User: My target is the GpW protein from Roseibium: MTVSTMIDIGGELVDLTKPCDMVLALKKQRLLVSLGKSVLIIRLGSEEVTYNRANLAKLDALIAEYQTGCDRASGNIKRGRARSIRWV
The starting binder is this nanobody: QVQLVESGGGLVQPGGSLRLSCAASGSISDFASIGWYRQAPGEQRESVASMLSPALTFYADSVKGRFTISRDNAKNTVALQMNSLKPEDTAVYYCHALDVTPHGGEHYWGQGTQVTVSS

Structure prediction before any mutation:
């Protein structure tokens, strides 16, 4: 079985190893969900997760984690003392 | 280089529980995902649970409500709590990680740990 690096965010295929691309796609969808105009479905392979206005806080938490990963990747990749495996 | 080592497999009766653990060691990079796959004899390896973020986890339909993925960043480990085990859960379970790199992610696999559910 080939493990996919592509994730479907509301119909847009994104490389899940690229946190800044993930942030852009998630923020676009976050706006639509907050306005009540859509339900966000995120698919990986045959599995999916759904966000709507009722669990918007979970979507905000997800965006925050990817934003941290994006900030780290944006030319501020520093090799210092590691305390743990870092999330994206 | 990242190395993944699984532990916690074994023989258990139907309805029982096991907790698998995956320890990551070596040169540290950010993980884009970490999770568990399994392969029964004569079958293709299949996804069991994946964690892209504490806020974004995926489970195979066959394990939803019974298995829970969690992680301990301080110890560089991820765990799979397996409850209400069934004979069809019998397989070798593999830890998998995908790192974050500017040039695309690398895939890392552990050697696997056997889980056998039998009366």
């Amino acid at each position: 079985m080939t493990v996919s690096t592509m994730i479907d965010i509301g119909g847009e295929l994104v490389d899940l190893t690229k946190p800044c691309d993930m942030v852009l796609a998630l923020k676009k969808q976050r706006l639509l969900v907050s306005l009540g105009k859509s339900v966000l479905i995120i698919r990986l392979g045959s599995e999916e997760v759904t966000y709507n206005r009722a669990n918007l806080a979970k979507l905000d938490a997800l965006i925050a984690e990817y934003q941290t990963g994006c900030d780290r990747a944006s030319g501020n990749i520093k090799r210092g003392r590691a305390r743990s495996i870092r999330w994206v | 280089q990242v190395q993944l080592v699984e532990s916690g497999g074994g023989l258990v009766q139907p309805g029982g529980s096991l907790r698998l653990s995956c320890a990551a060691s070596g040169s540290i990079s950010d993980f884009a995902s970490i999770g568990w796959y399994r392969q029964a004899p004569g079958e293709q390896r299949e996804s069991v649970a994946s964690m892209l973020s504490p806020a974004l986890t995926f489970y195979a339909d066959s394990v939803k409500g019974r298995f829970t993925i969690s992680r301990d960043n301080a110890k560089n480990t991820v765990a799979l709590q397996m409850n209400s085990l069934k004979p069809e859960d019998t397989a070798v379970y593999y830890c998998h990680a995908l790192d974050v790199t500017p040039h695309g992610g690398e895939h890392y696999w552990g050697q696997g740990t056997q889980v056998t559910v039998s009366s």
How does it sit?

Advisor: Every structure and outcome here is computed, not measured. Numbering is sequential along each chain, with no antibody scheme.

CDR2 lays F58 over target strand residues including I42, L44 and V49, and sets A55 and L56 against the target helix at L62. CDR1 meets the target's tail, with F31 on I85 and D30 pairing with R86. CDR3 and the framework cover the target's N-terminal region.

User: L56I: good idea or bad idea for binding?

Advisor: Bad idea; predicted binding drops sharply. L56 rests against target V49 and L62, and the mutant cannot be placed reliably. Isoleucine is equally hydrophobic but branches nearer the backbone, so shape probably matters here.

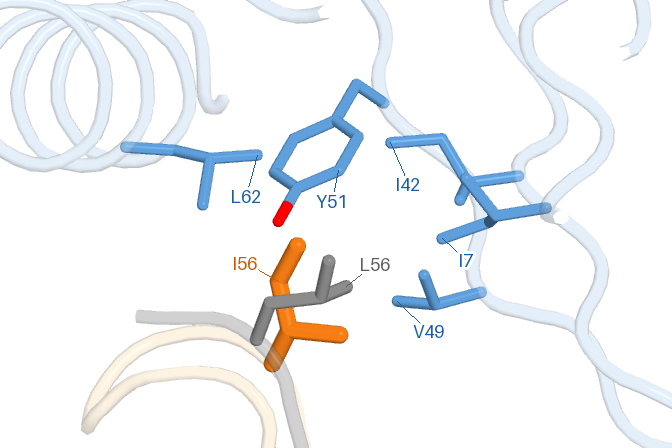
L56I, with the old side chain gray, the new one orange and target residues including V49 and L62 blue. Each close-up shows one of several predicted models, with close polar atoms joined by dashes; the text counts only contacts that most of the models share.

User: Does L52A+F58Y bind more strongly than the template, our best design so far?

Advisor: No, modelled binding is far weaker, with no dependable pose. Alanine shortens the side chain covering target L16, while tyrosine brings a hydroxyl to the patch around target I42 and V49. Either could be responsible.

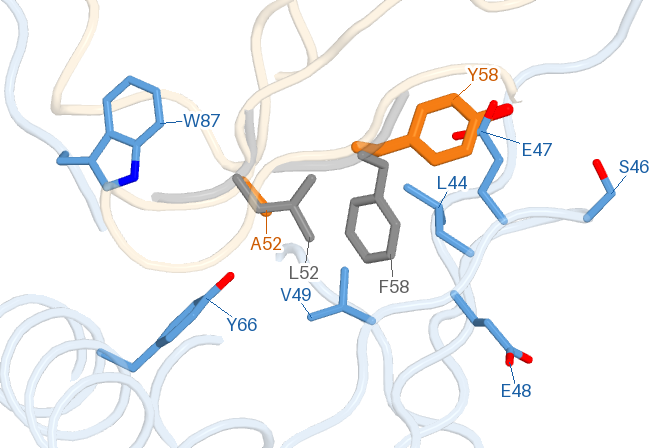
L52A+F58Y laid onto the template's pose, near target L44, V49 and W87.

User: Would D30L+L52F strengthen the grip?

Advisor: No, the predicted grip weakens greatly, and placement becomes uncertain. Leucine cannot keep D30's salt bridges to target R72 and R86, and phenylalanine may crowd target L16.

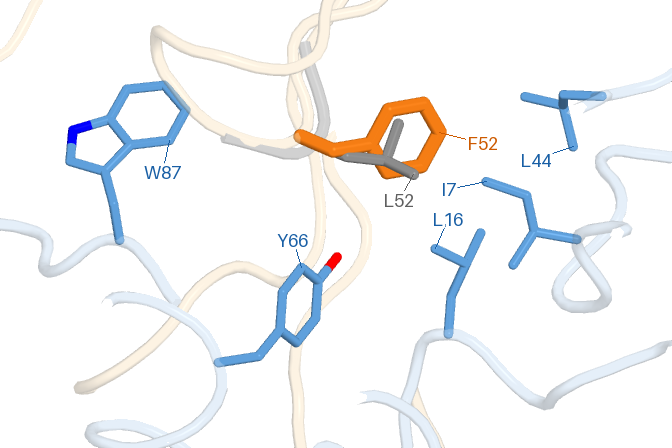
L52F among target L16, L44, Y66 and W87.

User: Does the V100S mutant enhance binding?

Advisor: No, expected binding is about the same, so the template stays. Serine only grazes target T17, where valine packed. Binder P102 gains a backbone hydrogen bond to target K18, perhaps offsetting lost packing on target I85 and W87.

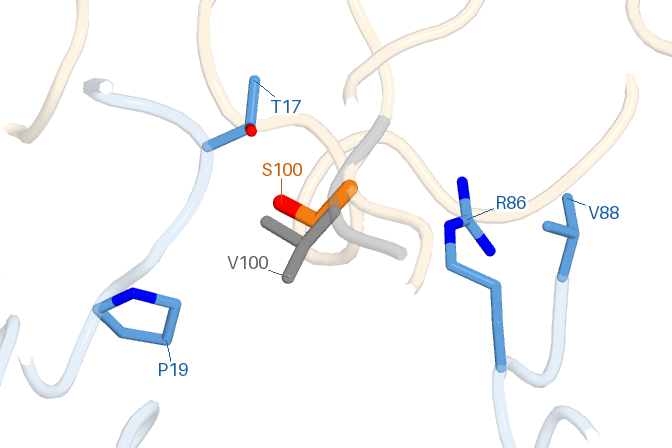
V100S near target T17, P19 and V88.

User: F58L: good idea or bad?

Advisor: Good idea; predicted affinity rises, and this becomes the template. Leucine keeps target I42 and E47 through V49, trading I7 and L44 for R43. Binder S47 and V48 gain hydrogen bonds to target S46 and E47, respectively. The smaller side chain may let the framework settle closer.

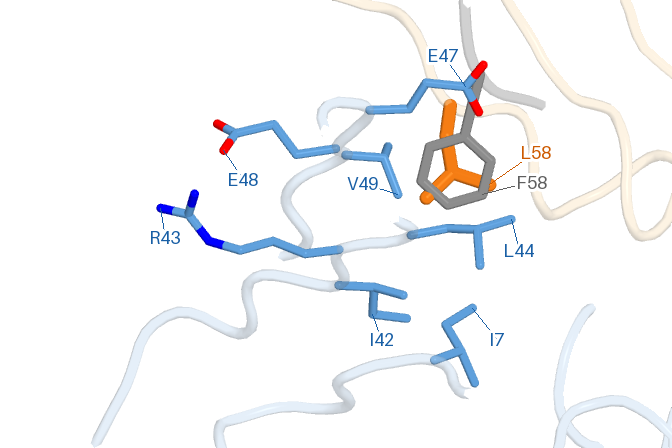
F58L against target I42, R43, E47 and V49.

User: Does L56V+V100N bring stronger binding than this template?

Advisor: No, computed binding falls steeply, leaving no trustworthy pose. In the template, L56 touches target I42, Y51 and L62, and V100 touches target T17. Valine branches like isoleucine, making L56V the likelier cause, though it isn't isolated.

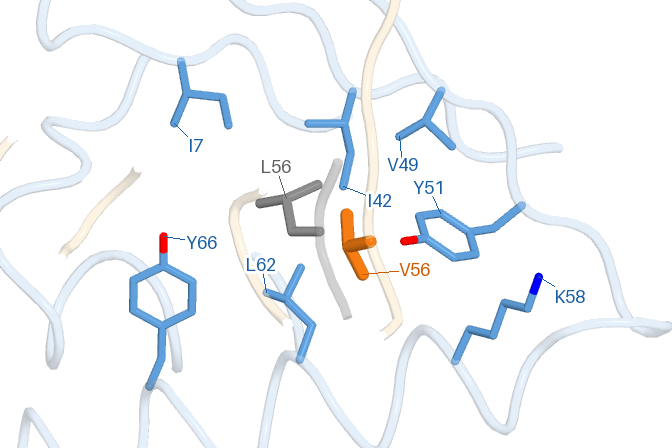
L56V beside target I42, Y51 and L62.

User: Would S29L+V100E tighten the hold?

Advisor: No, the modelled hold weakens. Position 29 makes little contact either way. E100 swaps packing on target T17 for a salt bridge to R72, but binder D30 loses its bridge to target R86, and M51 leaves target W87. The new charge pair apparently doesn't cover the losses.

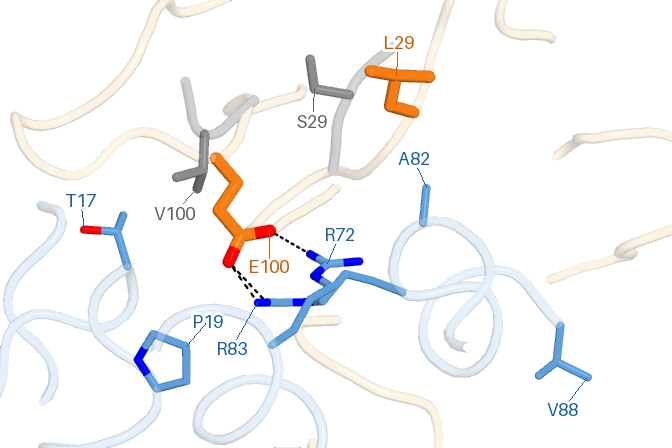
S29L+V100E with target T17, R72 and R83.

User: Does the A55G+L58R mutant enhance binding?

Advisor: No, it greatly reduces predicted binding, and no clear pose emerges. Glycine removes the methyl facing target A61 and L62. Arginine may suit hydrophobic target I42 and V49 poorly, despite the glutamates nearby.

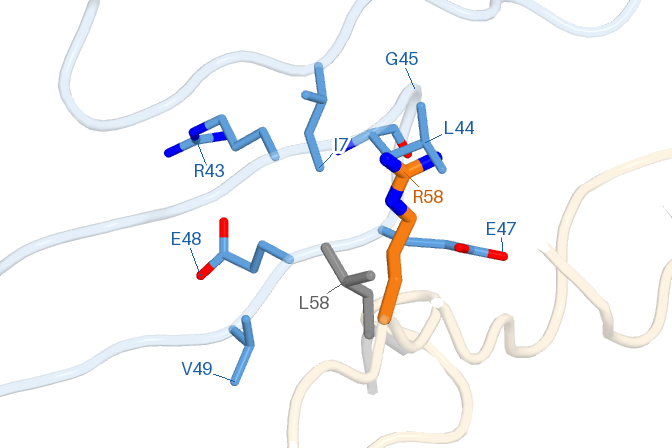
L58R laid onto the template's pose, by target R43, E47 and V49.

User: Is T57H+V100S a good idea or a bad one?

Advisor: A bad one; expected binding drops a long way. Position 57 only brushes target V49 before and after, but neighbouring L56 loses target I42 and Y51. Serine again loosens contact with target T17. Since V100S alone was neutral on the earlier template, histidine is the main suspect.

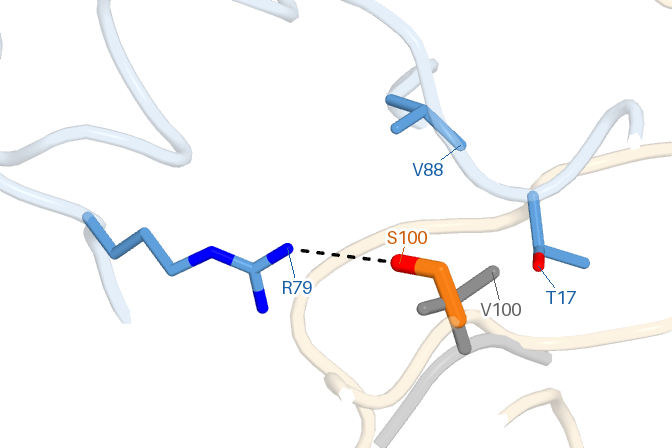
V100S near target T17, R79 and V88.

User: Does S50T+P54L bind more strongly than the template?

Advisor: No, predicted binding weakens. Threonine keeps serine's hydrogen bonds to target E47 and adds packing on L44. However, position 54 leaves target W87, and binder D30 loses its bridge to target R86. Proline's rigidity may help shape CDR2.

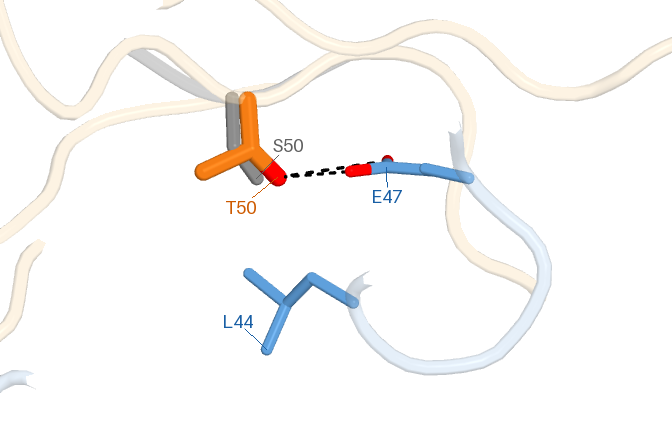
S50T beside target L44 and E47.

User: Would M51G+P54G strengthen the grip?

Advisor: No, the computed grip is far weaker. Both original side chains lean on target W87, and the glycines give up that packing. Binder A55 also loses its hydrogen bond to target Y51, suggesting a looser loop.

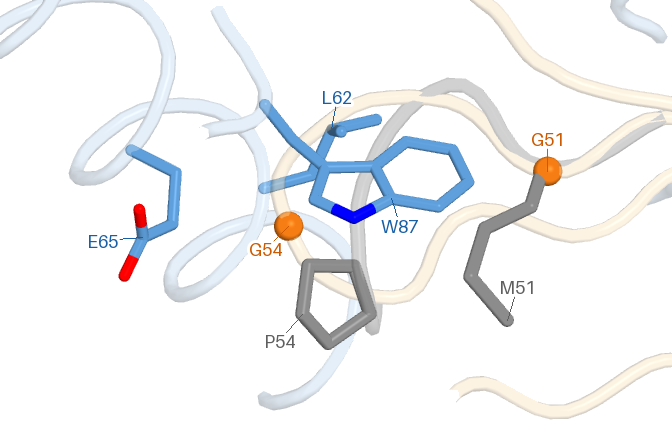
M51G+P54G, with the old binder laid onto the new pose, near target L62, E65 and W87.

User: Does the F31L+P102S mutant enhance binding?

Advisor: Yes, it enhances predicted binding, and both mutations join the template. Where F31 packed against target I85, L31 also reaches W87 and forms backbone hydrogen bonds with R86 and V88. Position 102 has no consistent contact either way, so leucine fitting the tail is the likelier explanation, though untested alone.

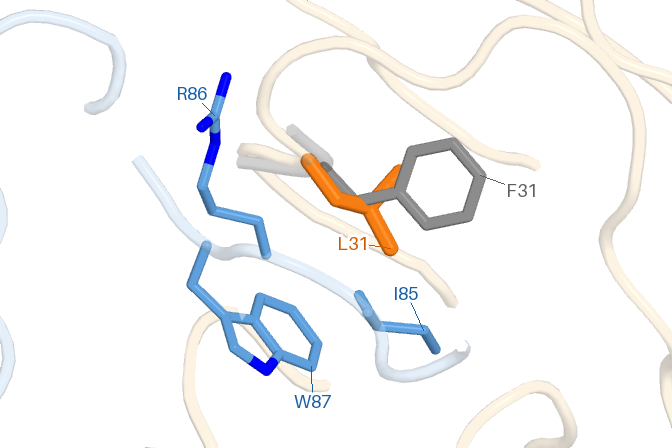
F31L against target I85, R86 and W87.

User: L31Y+L56V: good idea or bad?

Advisor: Bad idea; modelled binding drops sharply. Tyrosine keeps target I85 but loses W87 and both backbone bonds, perhaps because its ring holds the tail away. V56 still touches target L62 and adds K58, though it may share the blame.

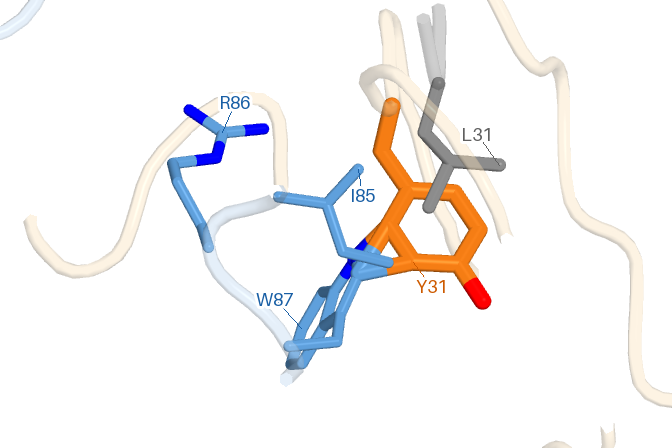
L31Y by target I85, R86 and W87.

User: Does S29G+L98Y bring stronger binding than the template?

Advisor: Yes, stronger binding is predicted, and both mutations carry forward. Tyrosine lies against target T5 and T17, which leucine only skimmed. G29 keeps the backbone bond to target R86, while binder A24, S27 and I28 gain contacts with target I85, R81 and A82, respectively. The ring may fill a gap, glycine may let CDR1 follow the tail, or both.

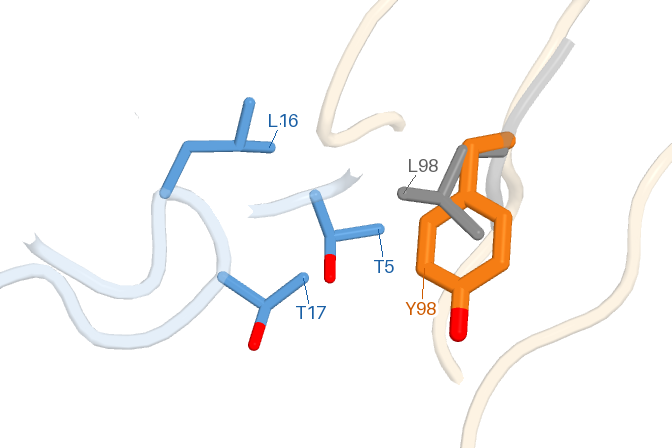
L98Y next to target T5, L16 and T17.

User: Would G26R+Y59F tighten the hold?

Advisor: No, the expected hold is much weaker. F59 keeps tyrosine's backbone bond to target E48. R26 finds no stable partner where glycine grazed the tail, and those contacts from binder A24, S27 and I28 disappear. Replacing glycine may distort CDR1.

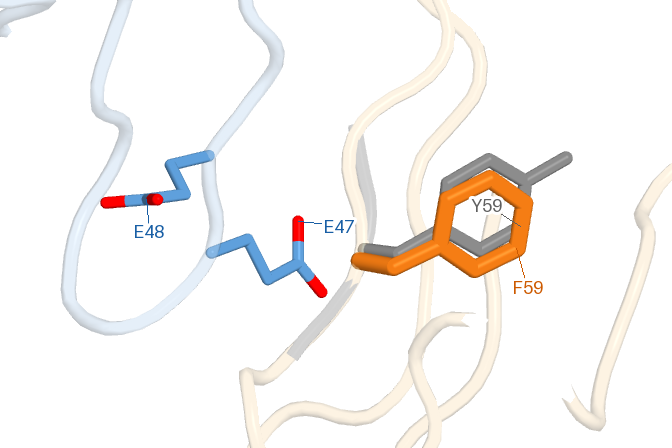
Y59F alongside target E47 and E48.

User: Does the D30E+L31S mutant enhance binding?

Advisor: No, it reduces predicted binding severely, and the pose shifts. Position 30 trades salt bridges with target R79 and R86 for one with R72. Serine loses leucine's packing and backbone bonds, probably being too small and polar for target I85 and W87.

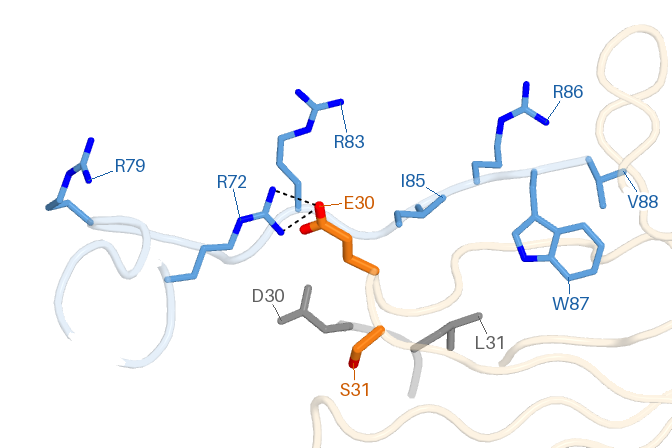
D30E+L31S with target R72, R79, R86 and W87.

User: Is S50G+S53T a good or bad idea?

Advisor: Bad; computed binding falls steeply, with no reliable placement. Glycine removes the hydroxyl that bonds to target E47, a plausible cause. S53 makes only glancing contacts, though threonine could strain the loop.

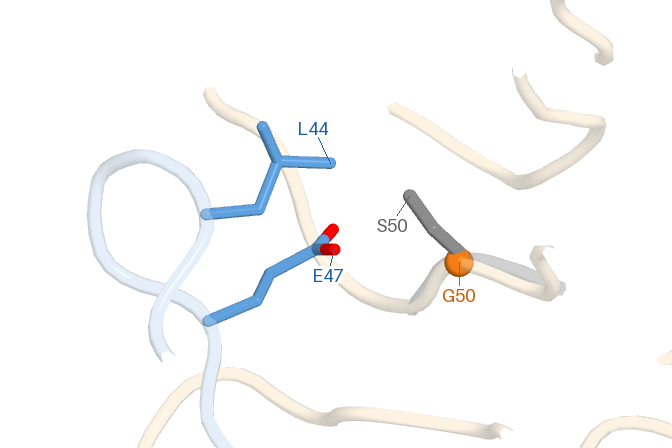
S50G laid onto the template's pose, beside target L44 and E47.

User: Does L56D+L58F bind more strongly than the template?

Advisor: No, predicted binding is far weaker, and the pose is unresolved. Aspartate puts a charge where leucine met hydrophobic target L62, which is probably costly, and L58F reverses an earlier gain on the target's strands.

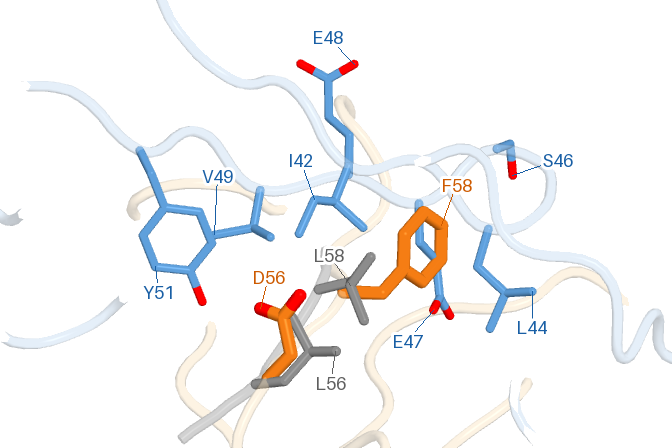
L56D+L58F laid onto the template's pose, near target I42, V49 and Y51.

User: Which design comes out best?

Advisor: S29G+F31L+F58L+L98Y+P102S, predicted to bind far better than the start, with a confidently modelled interface: QVQLVESGGGLVQPGGSLRLSCAASGSIGDLASIGWYRQAPGEQRESVASMLSPALTLYADSVKGRFTISRDNAKNTVALQMNSLKPEDTAVYYCHAYDVTSHGGEHYWGQGTQVTVSS

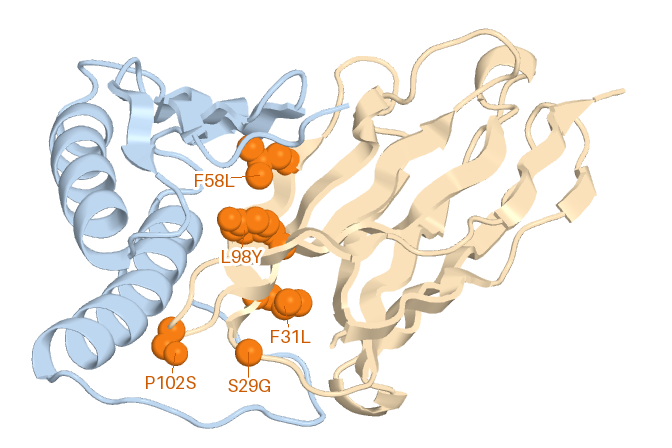
The final complex, with the target pale blue, the binder pale orange and the mutated side chains as orange spheres.

User: So what does this target want from a binder?

Advisor: The predictions favor a CDR1 that follows the target's tail: leucine at 31 against I85 and W87, aspartate at 30 for its arginines, and possibly glycines at 26 and 29.

In CDR2, they favor leucine at 58 on the target's strands and at 56 on its helix, the two preferences backed by single mutations. Paired mutants suggest keeping a hydroxyl at 50 for target E47, and binder M51 and P54 for target W87. In CDR3, tyrosine at 98 appears to suit target T5 and T17, while position 100 tolerates serine in the starting design.

They argue against isoleucine or valine at binder position 56, charges at 56 or 58, aromatic or small polar residues at 31, and glycines replacing CDR2's contacting side chains.